The target is a 4-vinyl reductase (4VR) domain-containing protein from Clostridia, possibly a single domain of it: MKELAVADIKPVERPSFKSEIPLTTFRLLRLFGFREVFGESAGPVLYMAGKSLGKQLEVGTVDGFLDQLQVLKIGYPEMHDFDGERGIVRVHECMTCYGLPDIGKLICDFENGVIAGGLEKVTGRRVNAVQKKGWTNGDKYCEFHVVLF

The starting design is a 93-residue minibinder: SRRERLEKLVDLLEEYLPGADDDPAILLRTVAMVLAAGEMAGPEKLERLAEHLYRSYYLARGEEPTDDEVREFVDKFREVAGFDDEDDFFRRR

The predicted pose of the binder on its target:
Amino acid sequence: MKELAVADIKPVERPSFKSEIPLTTFRLLRLFGFREVFGESAGPVLYMAGKSLGKQLEVGTVDGFLDQLQVLKIGYPEMHDFDGERGIVRVHECMTCYGLPDIGKLICDFENGVIAGGLEKVTGRRVNAVQKKGWTNGDKYCEFHVVLF
Amino acid sequence: SRRERLEKLVDLLEEYLPGADDDPAILLRTVAMVLAAGEMAGPEKLERLAEHLYRSYYLARGEEPTDDEVREFVDKFREVAGFDDEDDFFRRR
């Protein structure tokens, strides 16, 4: 399976959040609307949109930023191996990909951007984030690897 | 300001997307995503995203709006986004 179809975007219940219609709306727009409008640029546009949002969050600490991801219903995050220069943000029940079929690729560009932007906000440093795991690549959670510069 | 635009668009969503306020956090993030993308890409693409937002909402409900209903929403979205005041960022793009 190489591409998601509209039929793959079924209402899904995230046990922690209970927002099926708003979530399905987000997914249809993010996956098909952005693709129609931006083509191959959709991923980079979503990353930069997420980064813009993350930088505007009213947060002051890494832990506060992680809590905000849950408040905003982006997912249920954990930080692993953070040493002030690098880290791994694991996100359960991810807004974009939770419960979607394995298509052999990673698609959580918006969340990737939010994580980069939010960490830039709280650390004052430039941050790059790269997704390494996700439901659409056969995993059971998302992971985003971050580097601070 | 962006906050003022977001507040106006939330009001629009409450009017045109029944039940949107049942979970404002996700829909507000969706509108914020659309606005951020539109600021990078310009008003024509912002309007296309607004159309996709409206159609996606009804599709999520198992429904399909008429073309006239979509056009009305997009017209209102354009108006609420503030194209006609001095701080209208679309006039600067």

The site is largely helical. It includes a hydrophobic surface formed by target F26, L29, F34, F38, L46 and F110, along with charged residues such as target E36 and K73. Binder helices 2 and 3 make most of the starting contacts. All structures and outcomes here are computed predictions, and no binding has been measured.

## Trial 1: L27N

L27N replaces a helix 2 leucine that rests against target P22. The variant's predicted affinity sinks far below that of the starting design, which remains the running best. No reliable bound structure emerges. Asparagine is polar and a poor helix former, and either property could be responsible.

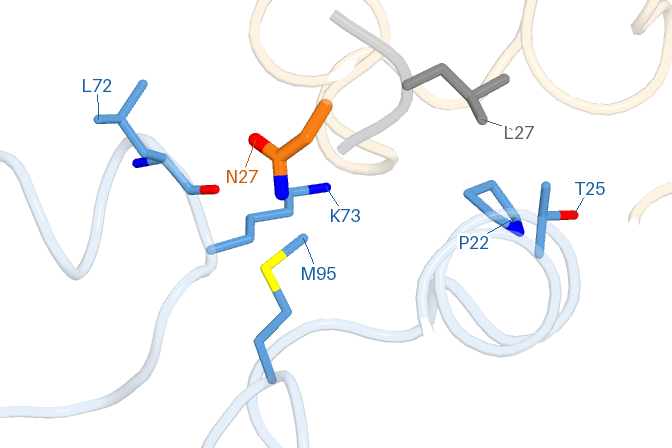
L27N overlaid on the earlier pose near target P22, T25 and K73, with the old side chain gray, the new one orange and target residues blue. Here and below, any dashes link polar atoms that lie close in one sampled model; some don't hold up in repeat predictions, and the text doesn't count them.

## Trial 2: R2L

R2L changes a helix 1 arginine that lies against target Q56. The variant behaves as an improved binder in the prediction and becomes the running best. The leucine keeps the Q56 contact and adds target L53, suggesting that a nonpolar side chain suits this edge of the site. Elsewhere, binder T30 gains target F26, while binder D23 and L27 draw back from target P22.

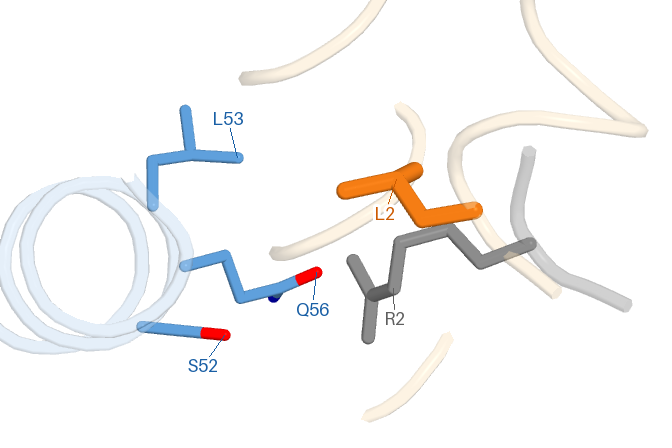
R2L with target S52, L53 and Q56.

## Trial 3: A41F

A41F enlarges a helix 2 alanine that touches target F38. The edit appears strongly detrimental to predicted binding and is dropped. The complex cannot be modelled with confidence, so any explanation is tentative, but the ring may lack room in this particular design.

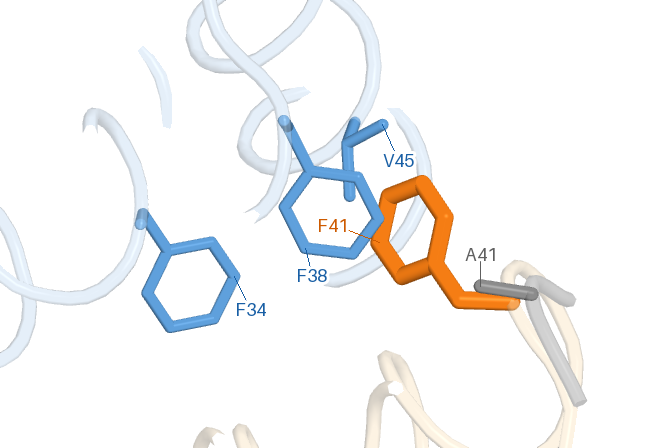
A41F overlaid on the earlier pose near target F34, F38 and V45.

## Trial 4: L27I, M40W, K45R, Y57Q

Binder L27 grazes target P22, M40 contacts target M48 and A49, K45 lies against target V37 and F38, and Y57 touches target I21. With all four replaced, predicted binding is sharply down, and the running best stands. There is no dependable pose. Tryptophan could crowd the target helix at position 40, but the edits cannot be judged separately.

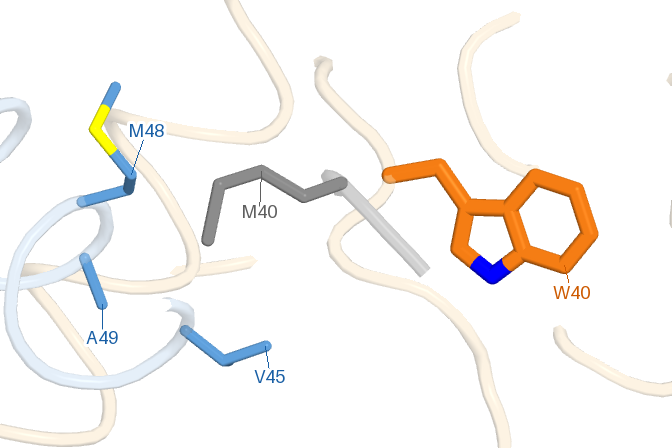
M40W overlaid on the earlier pose near target V45, M48 and A49.

## Trial 5: D23F

D23F replaces a loop aspartate that forms a salt bridge with target K73. The binder bearing it is predicted to underperform the running best and is set aside. The phenylalanine finds no stable partner on the target, and binder A60 loses target I21. A bulky ring may fit this loop poorly, offering nothing in exchange for the aspartate's contacts.

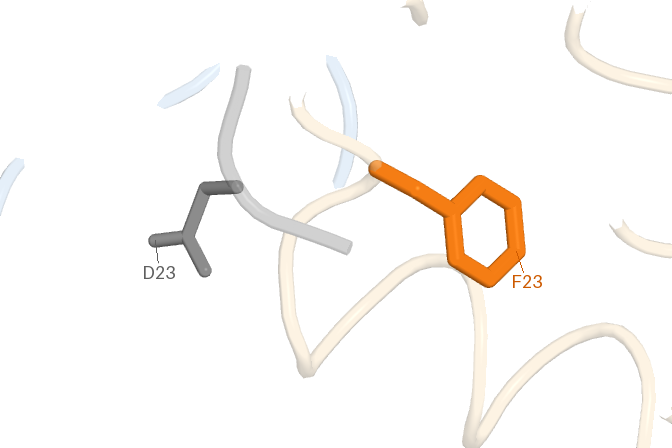
D23F, with the old binder overlaid on the new pose and no target residue near enough to draw.

## Trial 6: L2Y, R29V, A41F, Y57N

Before these edits, binder L2 touches target L53 and Q56, R29 touches target L72, A41 touches target F38, and Y57 touches target I21. The variant's predicted affinity rises above the running best, and all four edits are carried forward.

Binder V29 now sits among target L72, I74, M95 and F110, a hydrophobic cluster that plausibly suits valine better than a charged arginine. Binder F41 contacts target F38, V45 and M48, and N57 hydrogen bonds to target T25. Binder Y2 retains only target Q56, whose backbone gains a hydrogen bond from binder R3. Target E36 loses its salt bridge to binder R48 and its hydrogen bond to binder H52.

No single edit can be credited. A41F was strongly unfavorable alone, so its effect seems to depend on the accompanying changes.

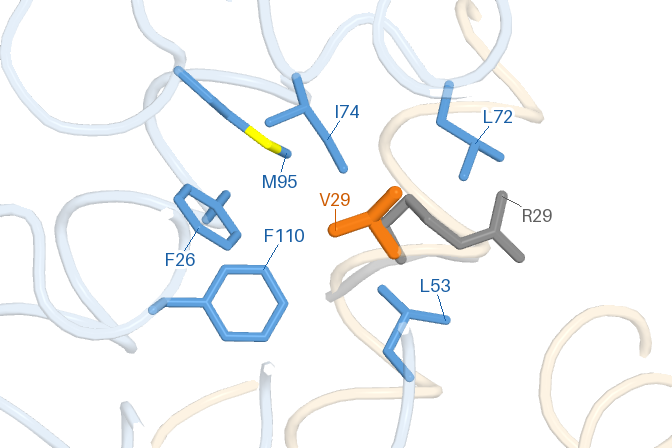
R29V with target L72, I74, M95 and F110.

## Trial 7: L28F

L28F enlarges a helix 2 leucine that only brushes target L72. The variant is modelled as about equivalent to the running best and is not kept. The ring makes fuller contact with L72, and binder A32 reaches target L53, but these additions may be too peripheral to matter.

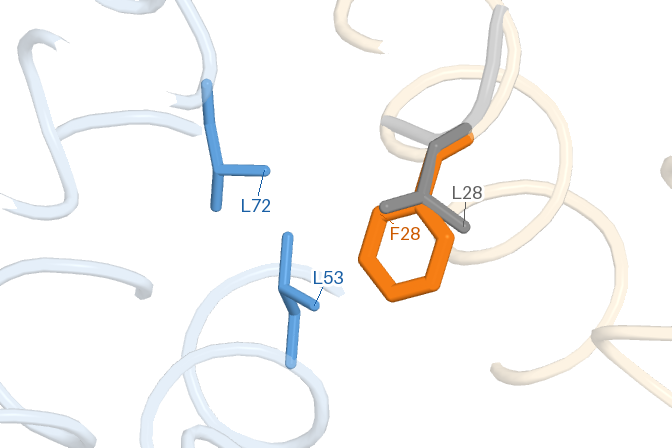
L28F with target L53 and L72.

## Trial 8: M33L

Binder M33, in helix 2, nestles among target F26, L29, R30, F34, L46 and F110. M33L appears largely inconsequential for predicted binding, and methionine stays. Leucine gives up target F26 and L29 but holds the rest. Binder T30 picks up F26, which may compensate.

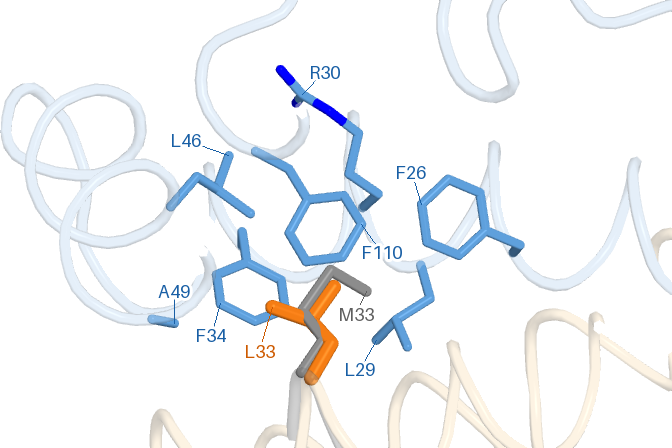
M33L with target F26, L29, R30, F34, L46 and F110.

## Trial 9: M33I

M33I puts a beta-branched side chain into the same pocket. Predicted binding is essentially flat, and the running best is unchanged. Isoleucine keeps target F26, F34 and F110 and adds A49, while losing L29, R30 and L46. Binder R48 and H52 regain their polar links to the target E36 side chain, although some backbone hydrogen bonds are lost. The pocket seems to accept medium-sized hydrophobic residues of different shapes.

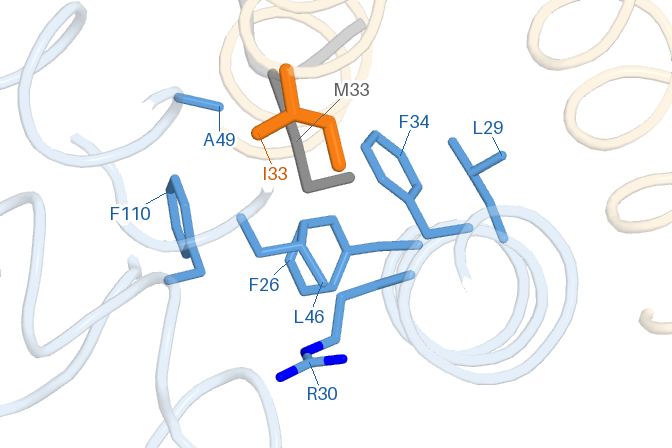
M33I with target F26, F34, A49 and F110.

## Trial 10: Y2R, R3L, M40L, L59A

Binder Y2 lies against target Q56, and R3 bonds to the Q56 backbone and forms a salt bridge with target E58. Binder M40 touches target M48 and A49, and L59 touches target L28. The binder bearing these edits is predicted to fall far short of the running best and is discarded. It has no trustworthy pose. Removing the charge at position 3 and shortening position 59 could both contribute, but neither is tested alone.

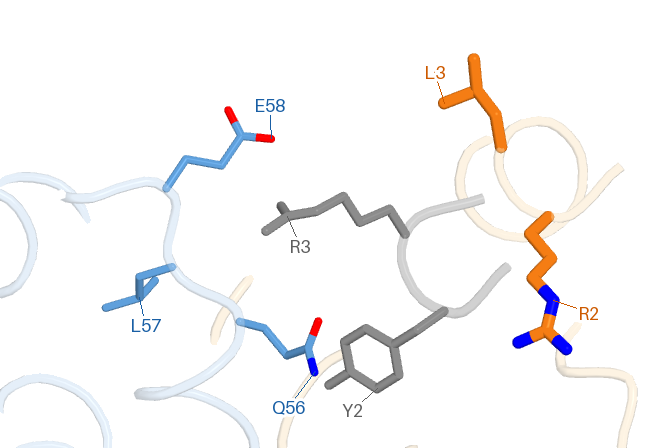
R3L and Y2R overlaid on the earlier pose near target Q56, L57 and E58.

## Trial 11: Y2F, A25V, L49R, A60V

Binder Y2 contacts target Q56, and A25 contacts target L72 and K73. Binder L49 sits against target F34, V37 and F38, and A60 against target I21 and T24. The variant's predicted affinity sinks far below the running best, and no edit is retained. The binding mode is unresolved. L49R is a plausible cause because it puts a charge against a hydrophobic patch, though the other edits may share responsibility.

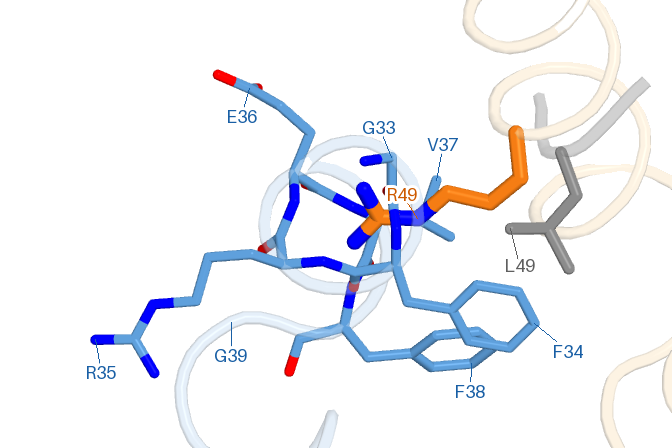
L49R overlaid on the earlier pose near target F34, V37 and F38.

## Trial 12: G19L, D23S, V29I, H52P

Binder G19 skims target P22, while D23 interacts with target S19, P22 and K73. Binder V29 occupies the cluster around target I74, and H52 lies against target G33 and E36. The variant behaves as a severely compromised binder in the prediction and is not kept.

Binder L19 makes no lasting contact, and S23 and P52 make only marginal ones. Binder I29 holds target M95 and F110 but exchanges L72 and I74 for F26. Binder R3 loses its links to target Q56 and E58. Proline may disrupt helix 3, although its effect is not isolated.

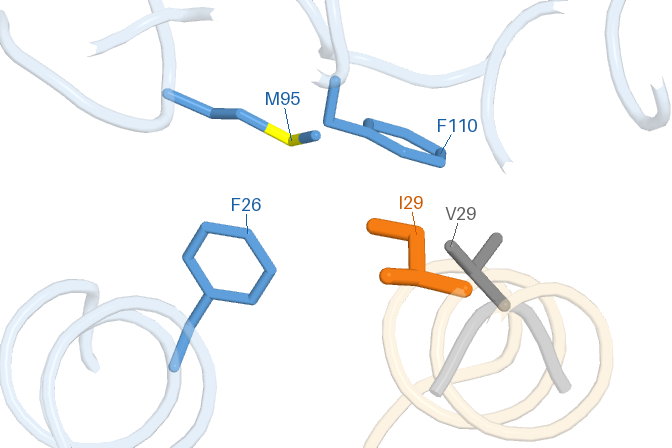
V29I with target F26, M95 and F110, the old binder overlaid on the new pose.

## Trial 13: A20I

A20I enlarges a loop alanine that makes glancing contact with target P22. The edit appears beneficial to predicted binding, and the variant becomes the running best. Isoleucine reaches target T25, probably adding nonpolar contact that alanine is too short to make. The gain comes even though binder R3 loses its hydrogen bond to target Q56 and binder I26 loses target K73.

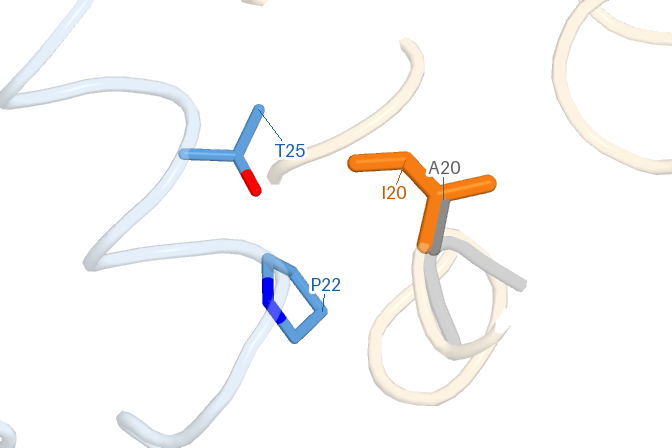
A20I with target P22 and T25.

## Trial 14: D23S

D23S, now on its own, replaces the aspartate that touches target P22 and pairs with target K73. Predicted binding is roughly flat, and aspartate is retained. Serine keeps only P22, while binder I26 regains K73 and binder N57 settles against target T25. The salt bridge thus seems dispensable here, which points to bulk rather than lost charge as the difficulty with D23F.

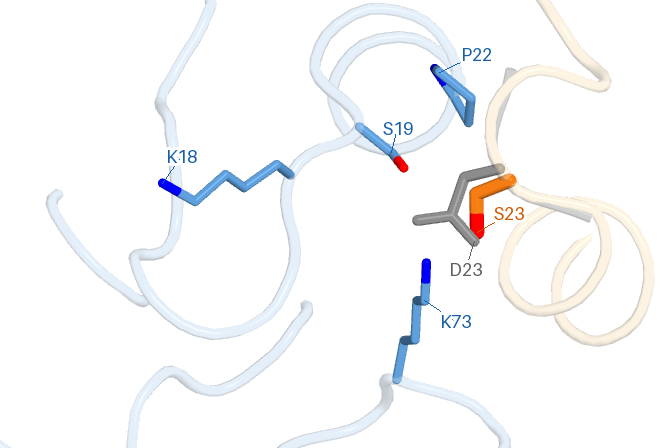
D23S with target S19, P22 and K73.

## Trial 15: I20M

I20M changes the loop isoleucine that rests on target T25. The binder bearing it is predicted to perform much like the running best, so isoleucine stays. Methionine contacts both target T25 and P22, suggesting that either nonpolar side chain is long enough to serve.

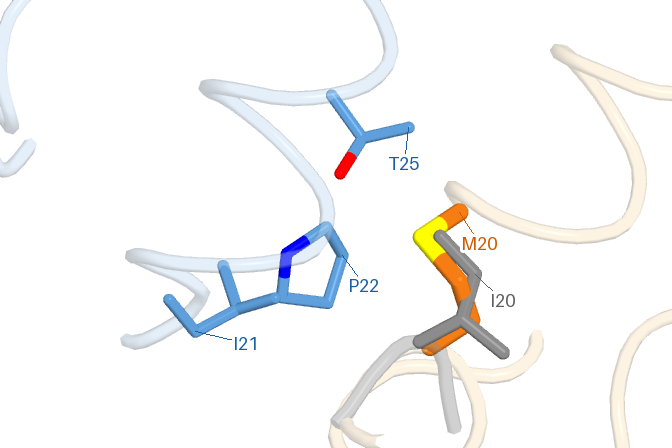
I20M with target I21, P22 and T25.

## Final design

The overall best comes from trial 13 and carries R2Y, A20I, R29V, A41F and Y57N. It is predicted to bind far better than the starting design, and its interface is modelled with confidence.

Its sequence is: SYRERLEKLVDLLEEYLPGIDDDPAILLVTVAMVLAAGEMFGPEKLERLAEHLYRSNYLARGEEPTDDEVREFVDKFREVAGFDDEDDFFRRR

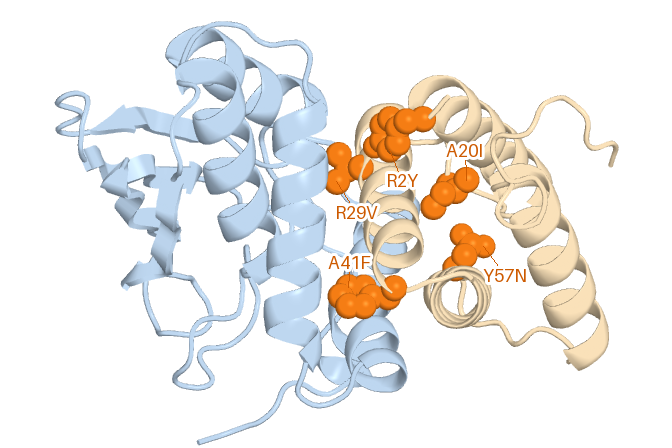
The final complex, with the target pale blue, the binder pale orange and side chains that differ from the start as orange spheres.

## What the target wants

The predictions favor a hydrophobic core on binder helices 2 and 3. Position 33 accepts methionine, leucine or isoleucine against target F34 and F110. Binder A37, M40 and L49 cover the surface from target F34 to A49. Valine at 29, facing target I74 and M95, and phenylalanine at 41, facing target F38, are supported only as part of a set that includes Y2 and the hydrogen-bonding N57.

At the edges, the predictions favor isoleucine or methionine at binder position 20, against target T25, and leucine over arginine at position 2. Aspartate and serine both serve at position 23, and extra bulk at 28 brings no clear gain.

The single edits to avoid are asparagine at binder position 27, phenylalanine at 23, and phenylalanine at 41 without its accompanying changes. Arginine at 49, proline at 52, tryptophan at 40 and loss of R3 also merit caution, although each appears only in combination with other edits.